# Editing a minibinder against a Pseudomonas aeruginosa AraC family regulator

The target is an AraC family transcriptional regulator from Pseudomonas aeruginosa.

Target sequence: ALAQGPHLTLLRALFDELASAPAHAASLPMPRDARALKVAEALLAQPALDWSIEAWGREVGASGRTLARLFTEQTGLGFSRWRTQARLFEARRRLAEGRSVTEVAHALGYASDSAFIAMYRRVCGQSPGRALRGLE

Starting binder sequence: MRRRSSRRIARLIEQLFRLARRARPDPEGVLREFAEAMRRARRDPERRDRLLDNFYLIWRYLGGYRGESYREFREYMLRRVR

All structures here, and all verdicts on whether an edit helps, harms or maintains binding, are computed predictions rather than measurements.

Trial 1. The binder edits Ser6→Leu/Leu51→Ile/Ile58→Val score below the starting design, which remains the running best. Leu6 gains contact with target Ala25, but the other edits loosen the fit of the binder's third helix. Ile51 keeps target Phe15 while losing Ala19, and the shorter Val58 only grazes target Leu14. Poorer filling of this nonpolar surface may outweigh the gain.

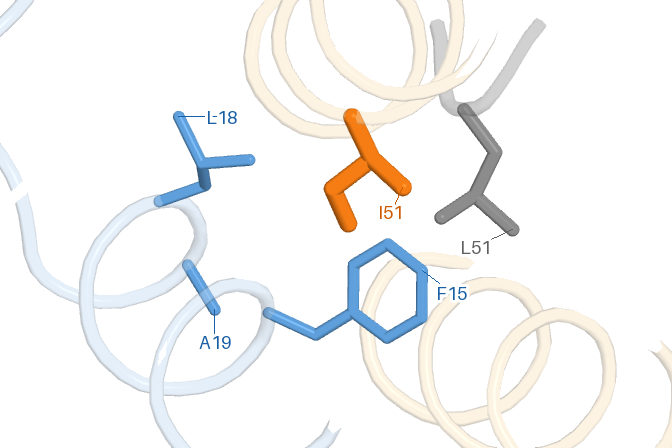
Leu51→Ile beside target Phe15, Leu18 and Ala19, with the old side chain gray, the new one orange and target residues blue. In every panel, a dashed line is a polar contact in that particular model; the description keeps to bonds found in a majority of the models.

Trial 2. Leu19→Tyr/Arg21→Met/Arg24→Asn scores far below the running best, and the binder shifts on the target. Tyr19 still meets target Pro6 and His7 but loses Leu10, and Met21 trades target Leu135 for Glu97. Asn24 lacks the arginine's hydrogen bond to the backbone of target Ala96, probably for want of reach. Any of these could contribute to the drop.

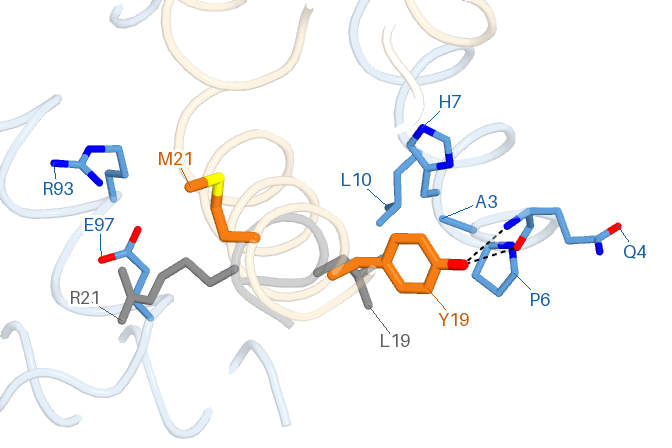
Leu19→Tyr/Arg21→Met near target Pro6, His7, Leu10 and Glu97, with the old binder laid onto the new pose.

Trial 3. With Ile9→Arg/Ala10→Val/Leu57→Ile, the design falls far below the running best. Arg9 makes a salt bridge to target Glu17 and a hydrogen bond to Ser20, but abandons Leu18. Val10 settles against target Ala26, while Ile57, branched closer to its backbone than leucine, loses target Met30. The new polar bonds may be poor compensation for lost hydrophobic contact.

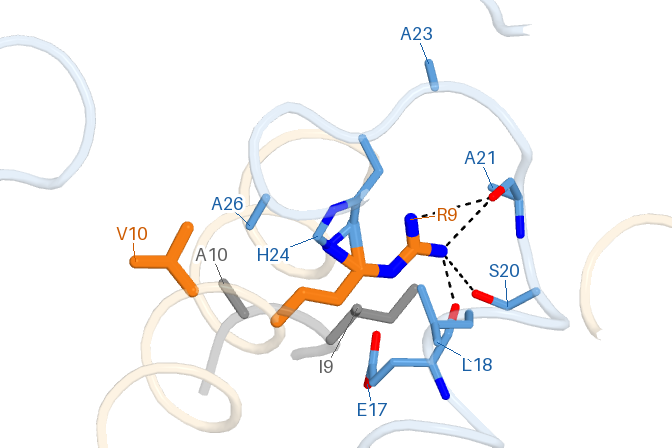
Ile9→Arg/Ala10→Val with target Glu17, Leu18, Ser20 and Ala26.

Trial 4. Leu19→Ala/Ala23→Asn/Arg47→Lys also scores far below the running best. Ala19 forms a backbone hydrogen bond to target His7 but no longer covers Pro6 or Leu10. Asn23 keeps its own backbone bond to target His7 and now leans against it. Lys47 stays on target Ala19 without the former hydrogen bond to Ser20. Uncovering the beginning of the target's first helix is one plausible cost.

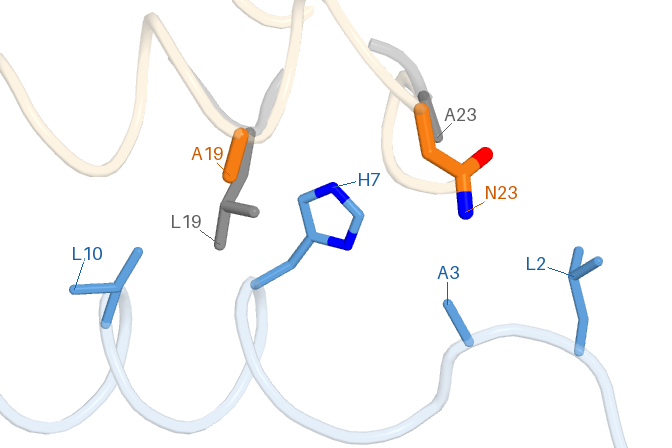
Leu19→Ala/Ala23→Asn near target His7 and Leu10, with the old binder laid onto the new pose.

Trial 5. Glu33→Met/Asp53→Tyr/Leu57→Tyr lands far below the running best, and the complex is too uncertain for new contacts to be read. The edits remove the acids that pair with target Arg12 and Arg32. They also put a large ring where binder Leu57 fits among target Leu28, Met30, Leu44 and Phe89. Lost charge pairing and crowding are both reasonable suspects.

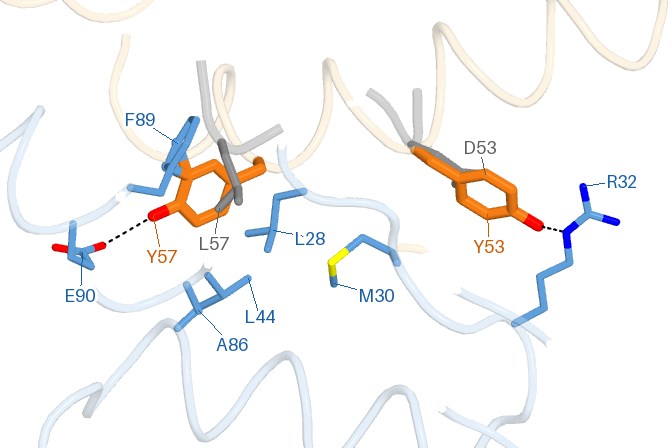
Asp53→Tyr/Leu57→Tyr with target Leu28, Met30, Arg32, Leu44 and Phe89.

Trial 6. The variant Arg18→Met/Ala23→Asp/Tyr70→Phe scores far below the running best. Met18 finds target Ala96 and Leu135, where the arginine had no steady partner. Asp23 retains the backbone bond to target His7, and Phe70 preserves the tyrosine's contacts with target Met30, Leu37 and Glu41. These contacts do not explain the result, although elsewhere binder Glu46 and Arg60 lose their salt bridges.

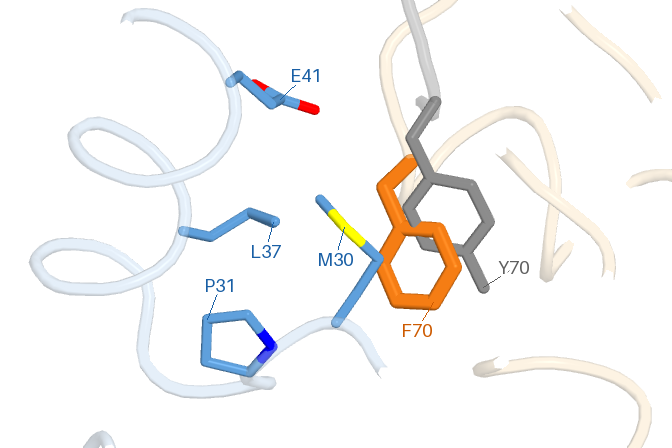
Tyr70→Phe among target Met30, Pro31, Leu37 and Glu41.

Trial 7. Arg8→Asn/Leu19→Lys/Ala20→Tyr comes in far below the running best. Neutral Asn8 still touches target Glu17 but cannot form the salt bridge. Lys19 holds target Leu10 while letting go of Pro6 and His7, and the large Tyr20 merely brushes target Leu8. With binder Ala23 also losing its bond to target His7, the hold on both ends of the target's first helix appears weaker.

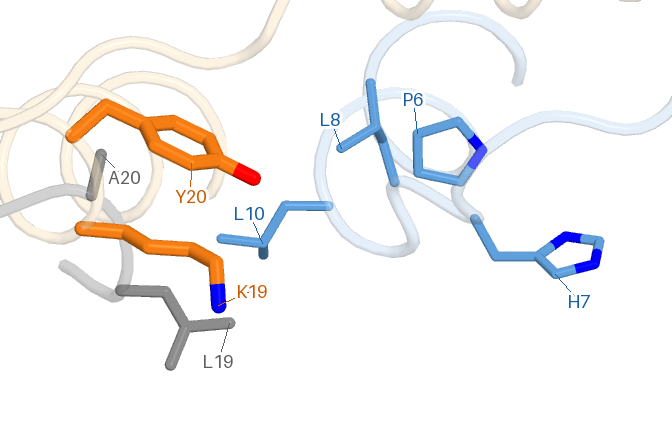
Leu19→Lys/Ala20→Tyr near target Pro6, His7, Leu8 and Leu10.

Trial 8. Leu12→Phe/Arg21→His/Ser69→His scores far below the running best and yields no reliable binding arrangement. In the running best, binder Leu12 lies against target Ala13 and Leu14, Arg21 meets target Leu135, and Ser69 is only marginally in contact with target Glu41. A rigid phenyl ring may be too bulky between the two helices, but the histidines could equally be responsible.

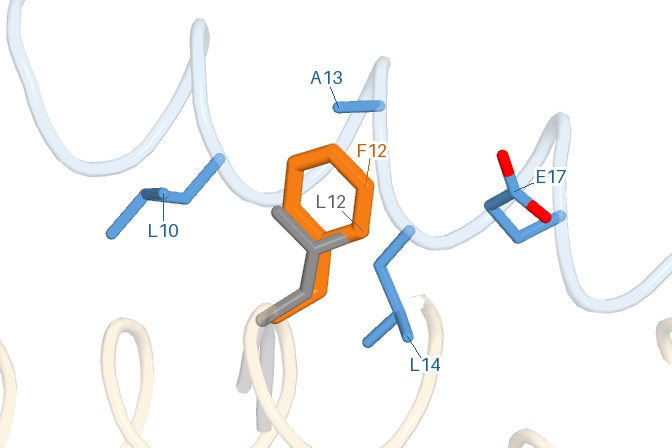
Leu12→Phe beside target Leu10, Ala13, Leu14 and Glu17, with the variant laid onto the earlier design's pose.

Trial 9. Arg8→Tyr/Asp49→Val/Phe55→Leu ends far below the running best, again without a dependable model of the complex. Tyr8 removes the charge that pairs with target Glu17, and Val49 removes an acid near target Arg32. Leu55 replaces a ring that rests on target Phe15 and Leu18, so it may leave that hydrophobic patch underfilled.

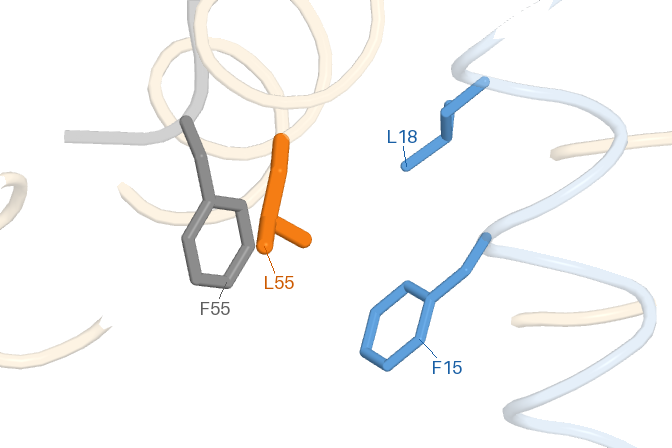
Phe55→Leu next to target Phe15 and Leu18.

Trial 10. Glu14→Met/Leu16→Ile/Leu19→Glu scores far above the running best and replaces it, so all three edits are carried forward. Binder Glu14 had no steady contact, whereas flexible, nonpolar Met14 reaches target Arg92, Ala96, Leu132 and Leu135. Ile16 keeps target Leu10 and Leu11 and adds Leu14. Glu19 stays against target Leu10 and makes a backbone hydrogen bond to His7. Wider hydrophobic coverage is a likely reason for the predicted gain, though no edit is isolated.

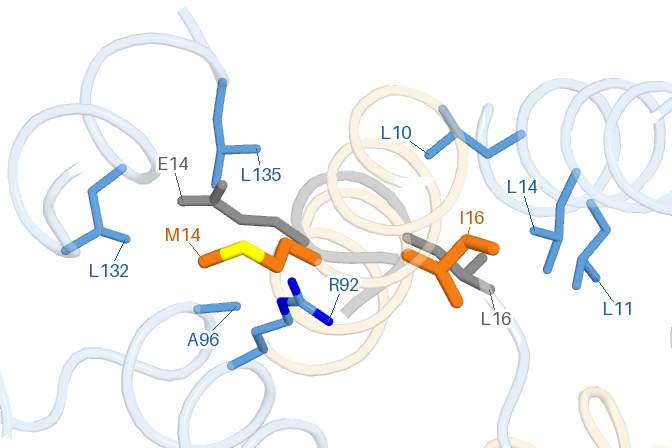
Glu14→Met/Leu16→Ile with target Leu10, Leu11, Leu14, Arg92, Ala96, Leu132 and Leu135, the old binder being laid onto the new pose.

Trial 11. Ala23→Asn/Arg40→Leu/Arg60→Val scores below the new running best. Asn23 preserves the bond to target His7, as expected for a bond made by the backbone. Leu40 loses the salt bridge to target Asp16, and Val60 loses both contact with target Leu44 and a hydrogen bond to its backbone. The shorter, uncharged replacements find no steady partners, which may account for the decline.

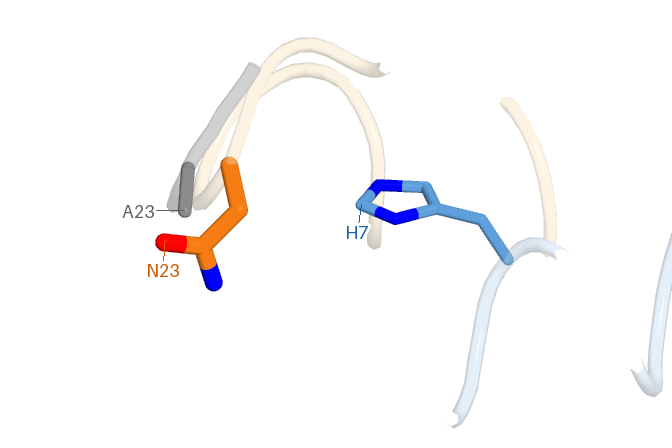
Ala23→Asn beside target His7.

Trial 12. Val30→Ser/Ser69→Thr/Arg71→Leu rises above the running best, and these edits are carried forward too. Ser30 exchanges nonpolar contact with target Leu11 for a hydrogen bond to His7, which the backbone of binder Asp26 now also engages, while that of binder Glu19 lets go. Leu71 rests on target Leu37, where the arginine had only glancing contacts nearby. Thr69, like the serine, just skims target Glu41. The new bonds and the leucine pairing are the likeliest contributors.

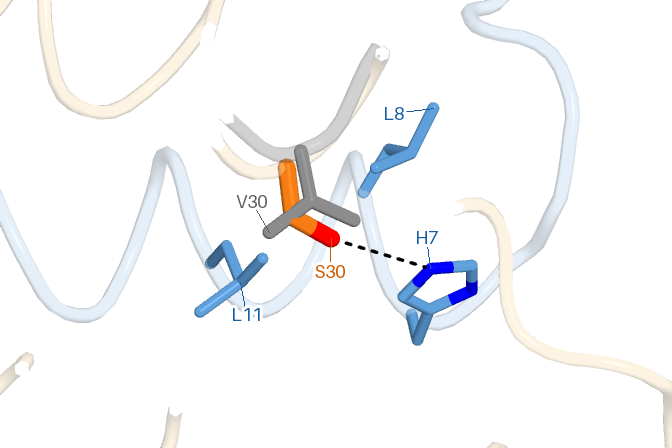
Val30→Ser near target His7, Leu8 and Leu11.

Trial 13. Ser6→Ala/Ala35→Leu/Asn54→Ala drops far below the running best. Ala6 loses the serine's hydrogen bond to the backbone of target Ala25. Ala54 still meets target Leu18 but cannot make the asparagine's bonds to the backbone and side chain of Ser27. Binder position 35 has no steady target contact either way. Releasing the target loop in two places may be costly, though Leu35 could also act within the binder.

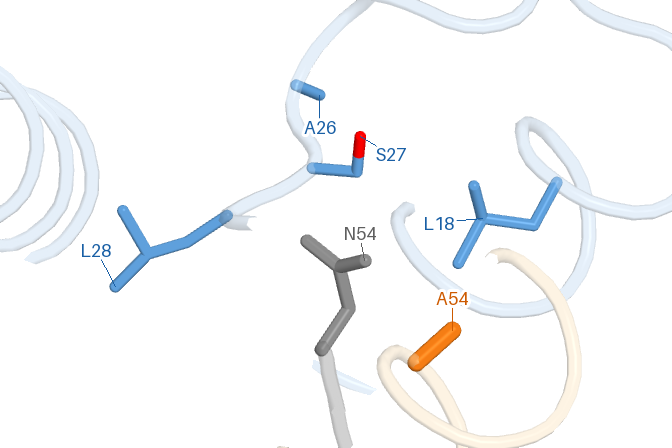
Asn54→Ala with target Leu18, Ala26, Ser27 and Leu28.

Trial 14. For Ser6→Asp/Arg11→Phe/Ser30→Trp, the score is below the running best. Asp6 moves its hydrogen bond from the backbone of target Ala25 to that of Ala26, and Phe11 gains target Leu135. Trp30 spreads over target His7, Leu8 and Leu11, but binder residues 26 and 30 both lose their bonds to that histidine. The backbones of binder Glu19 and Ala20 bond to it instead, so the contacts offer no clear explanation.

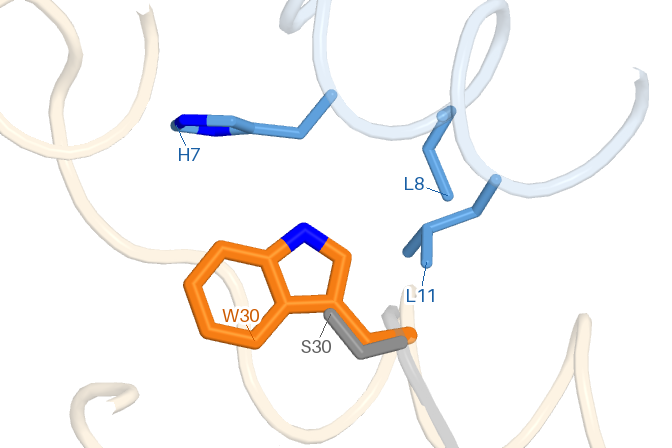
Ser30→Trp against target His7, Leu8 and Leu11.

Trial 15. Leu51→Phe/Asp53→Asn/Asn54→Ala scores about level with the running best, which stays in place. Phe51 adds target Ala19 to Phe15 and Leu18. Asn53 gives up the salt bridge to target Arg32 but hydrogen-bonds to the backbones of Leu28 and Met30. Ala54 again loses the bonds to target Ser27. The gains may offset the losses, and Ala54 evidently need not cause a drop like that in trial 13.

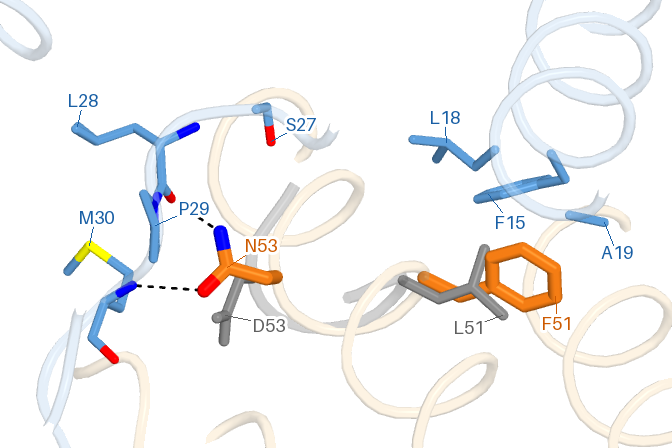
Leu51→Phe/Asp53→Asn with target Phe15, Leu18, Ala19, Leu28, Pro29 and Met30.

Trial 16. Ile16→Leu/Phe17→Tyr/Tyr61→Leu sits far below the running best. Leu16 keeps the isoleucine's partners and adds target His7. Tyr17, with its extra hydroxyl, stays on target Arg93 but trades Phe89 for Arg92. Leu61 loses the tyrosine's hydrogen bond to target Glu90 and its contact with Arg93. The contacts point toward the two aromatic positions, although the return to Leu16 cannot be ruled out.

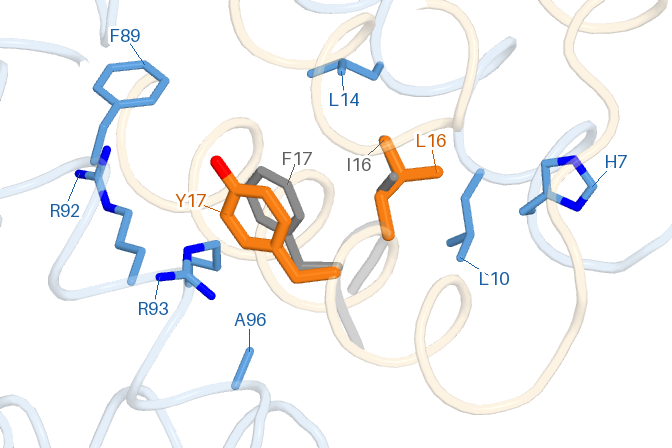
Ile16→Leu/Phe17→Tyr with target His7, Leu10, Leu14, Phe89, Arg92 and Arg93.

Trial 17. Arg8→Gly/Ile16→Ala/Arg50→Tyr scores far below the running best. Gly8 forfeits the salt bridge to target Glu17 and may make the binder's first helix less stable. Ala16 is too short to fit closely against target Leu10, Leu11 and Leu14. Tyr50 spreads across target Leu18, Ala23, His24 and Ser27 and shifts its hydrogen bond from the backbone of Leu18 to that of Ala25, apparently without making up for those losses.

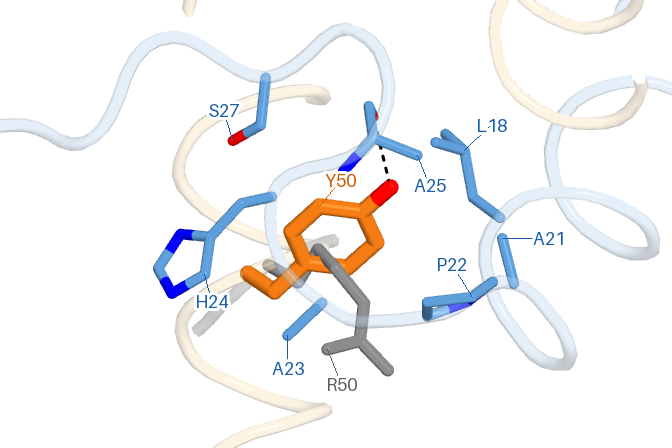
Arg50→Tyr along target Leu18, Ala23, His24, Ala25 and Ser27.

Trial 18. Ser30→Tyr/Glu33→Gln/Arg60→Gln places far below the running best. Tyr30 still hydrogen-bonds to target His7 and adds contact with Leu8 and Leu11, but binder Asp26 loses its bond to the histidine, as it does with Trp30. Neutral Gln33 exchanges the salt bridge to target Arg12 for a bond to the backbone of Leu8. Gln60 loses contacts that were already faint. The missing charge pair and extra bulk at position 30 are both possible causes.

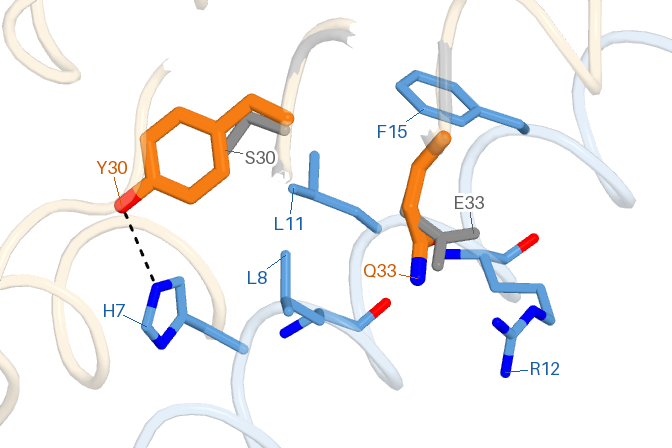
Ser30→Tyr/Glu33→Gln with target His7, Leu8, Leu11 and Arg12.

The best design overall comes from trial 12 and carries Glu14→Met/Leu16→Ile/Leu19→Glu/Val30→Ser/Ser69→Thr/Arg71→Leu. It scores far above the start, with a confidently predicted interface.

Final binder sequence: MRRRSSRRIARLIMQIFREARRARPDPEGSLREFAEAMRRARRDPERRDRLLDNFYLIWRYLGGYRGETYLEFREYMLRRVR

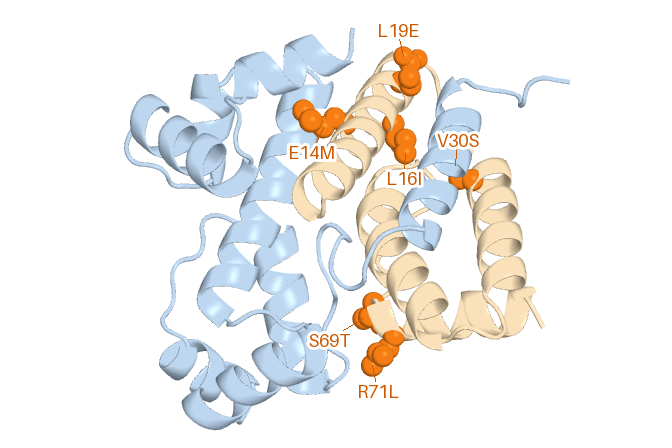
The final complex, with the target pale blue, the binder pale orange and side chains that differ from the start as orange spheres.

The predictions favor close hydrophobic coverage of the target's first helix. Binder Leu12, Ile13 and Ile16 supply aliphatic side chains around target Leu10, Leu11 and Leu14, while binder Phe34, Leu51 and Phe55 cover target Phe15. Beyond that helix, they favor methionine at binder position 14 against target Ala96 and Leu135, and leucines at 57 and 71 against target Leu44 and Leu37. The rings of binder Phe17 and Tyr61 serve target Phe89, Glu90 and Arg93.

Around these surfaces, the favored design pairs binder Arg8 with target Glu17 and binder Glu33 with target Arg12. It meets target His7 with binder Glu19 and a small polar Ser30. Binder Ser6, Asp53 and Asn54 hydrogen-bond to the target's loop, although 53 and 54 tolerate change together with Phe51.

Because edits always come in groups, the warnings are inferences. The predictions disfavor shrinking binder positions 16, 55, 58 or 61, placing large rings at 12, 30 or 57, and removing the charges at 8 or 33. They also suggest that added contacts at the edges seldom repay a poorer hydrophobic fit or a lost charge pair.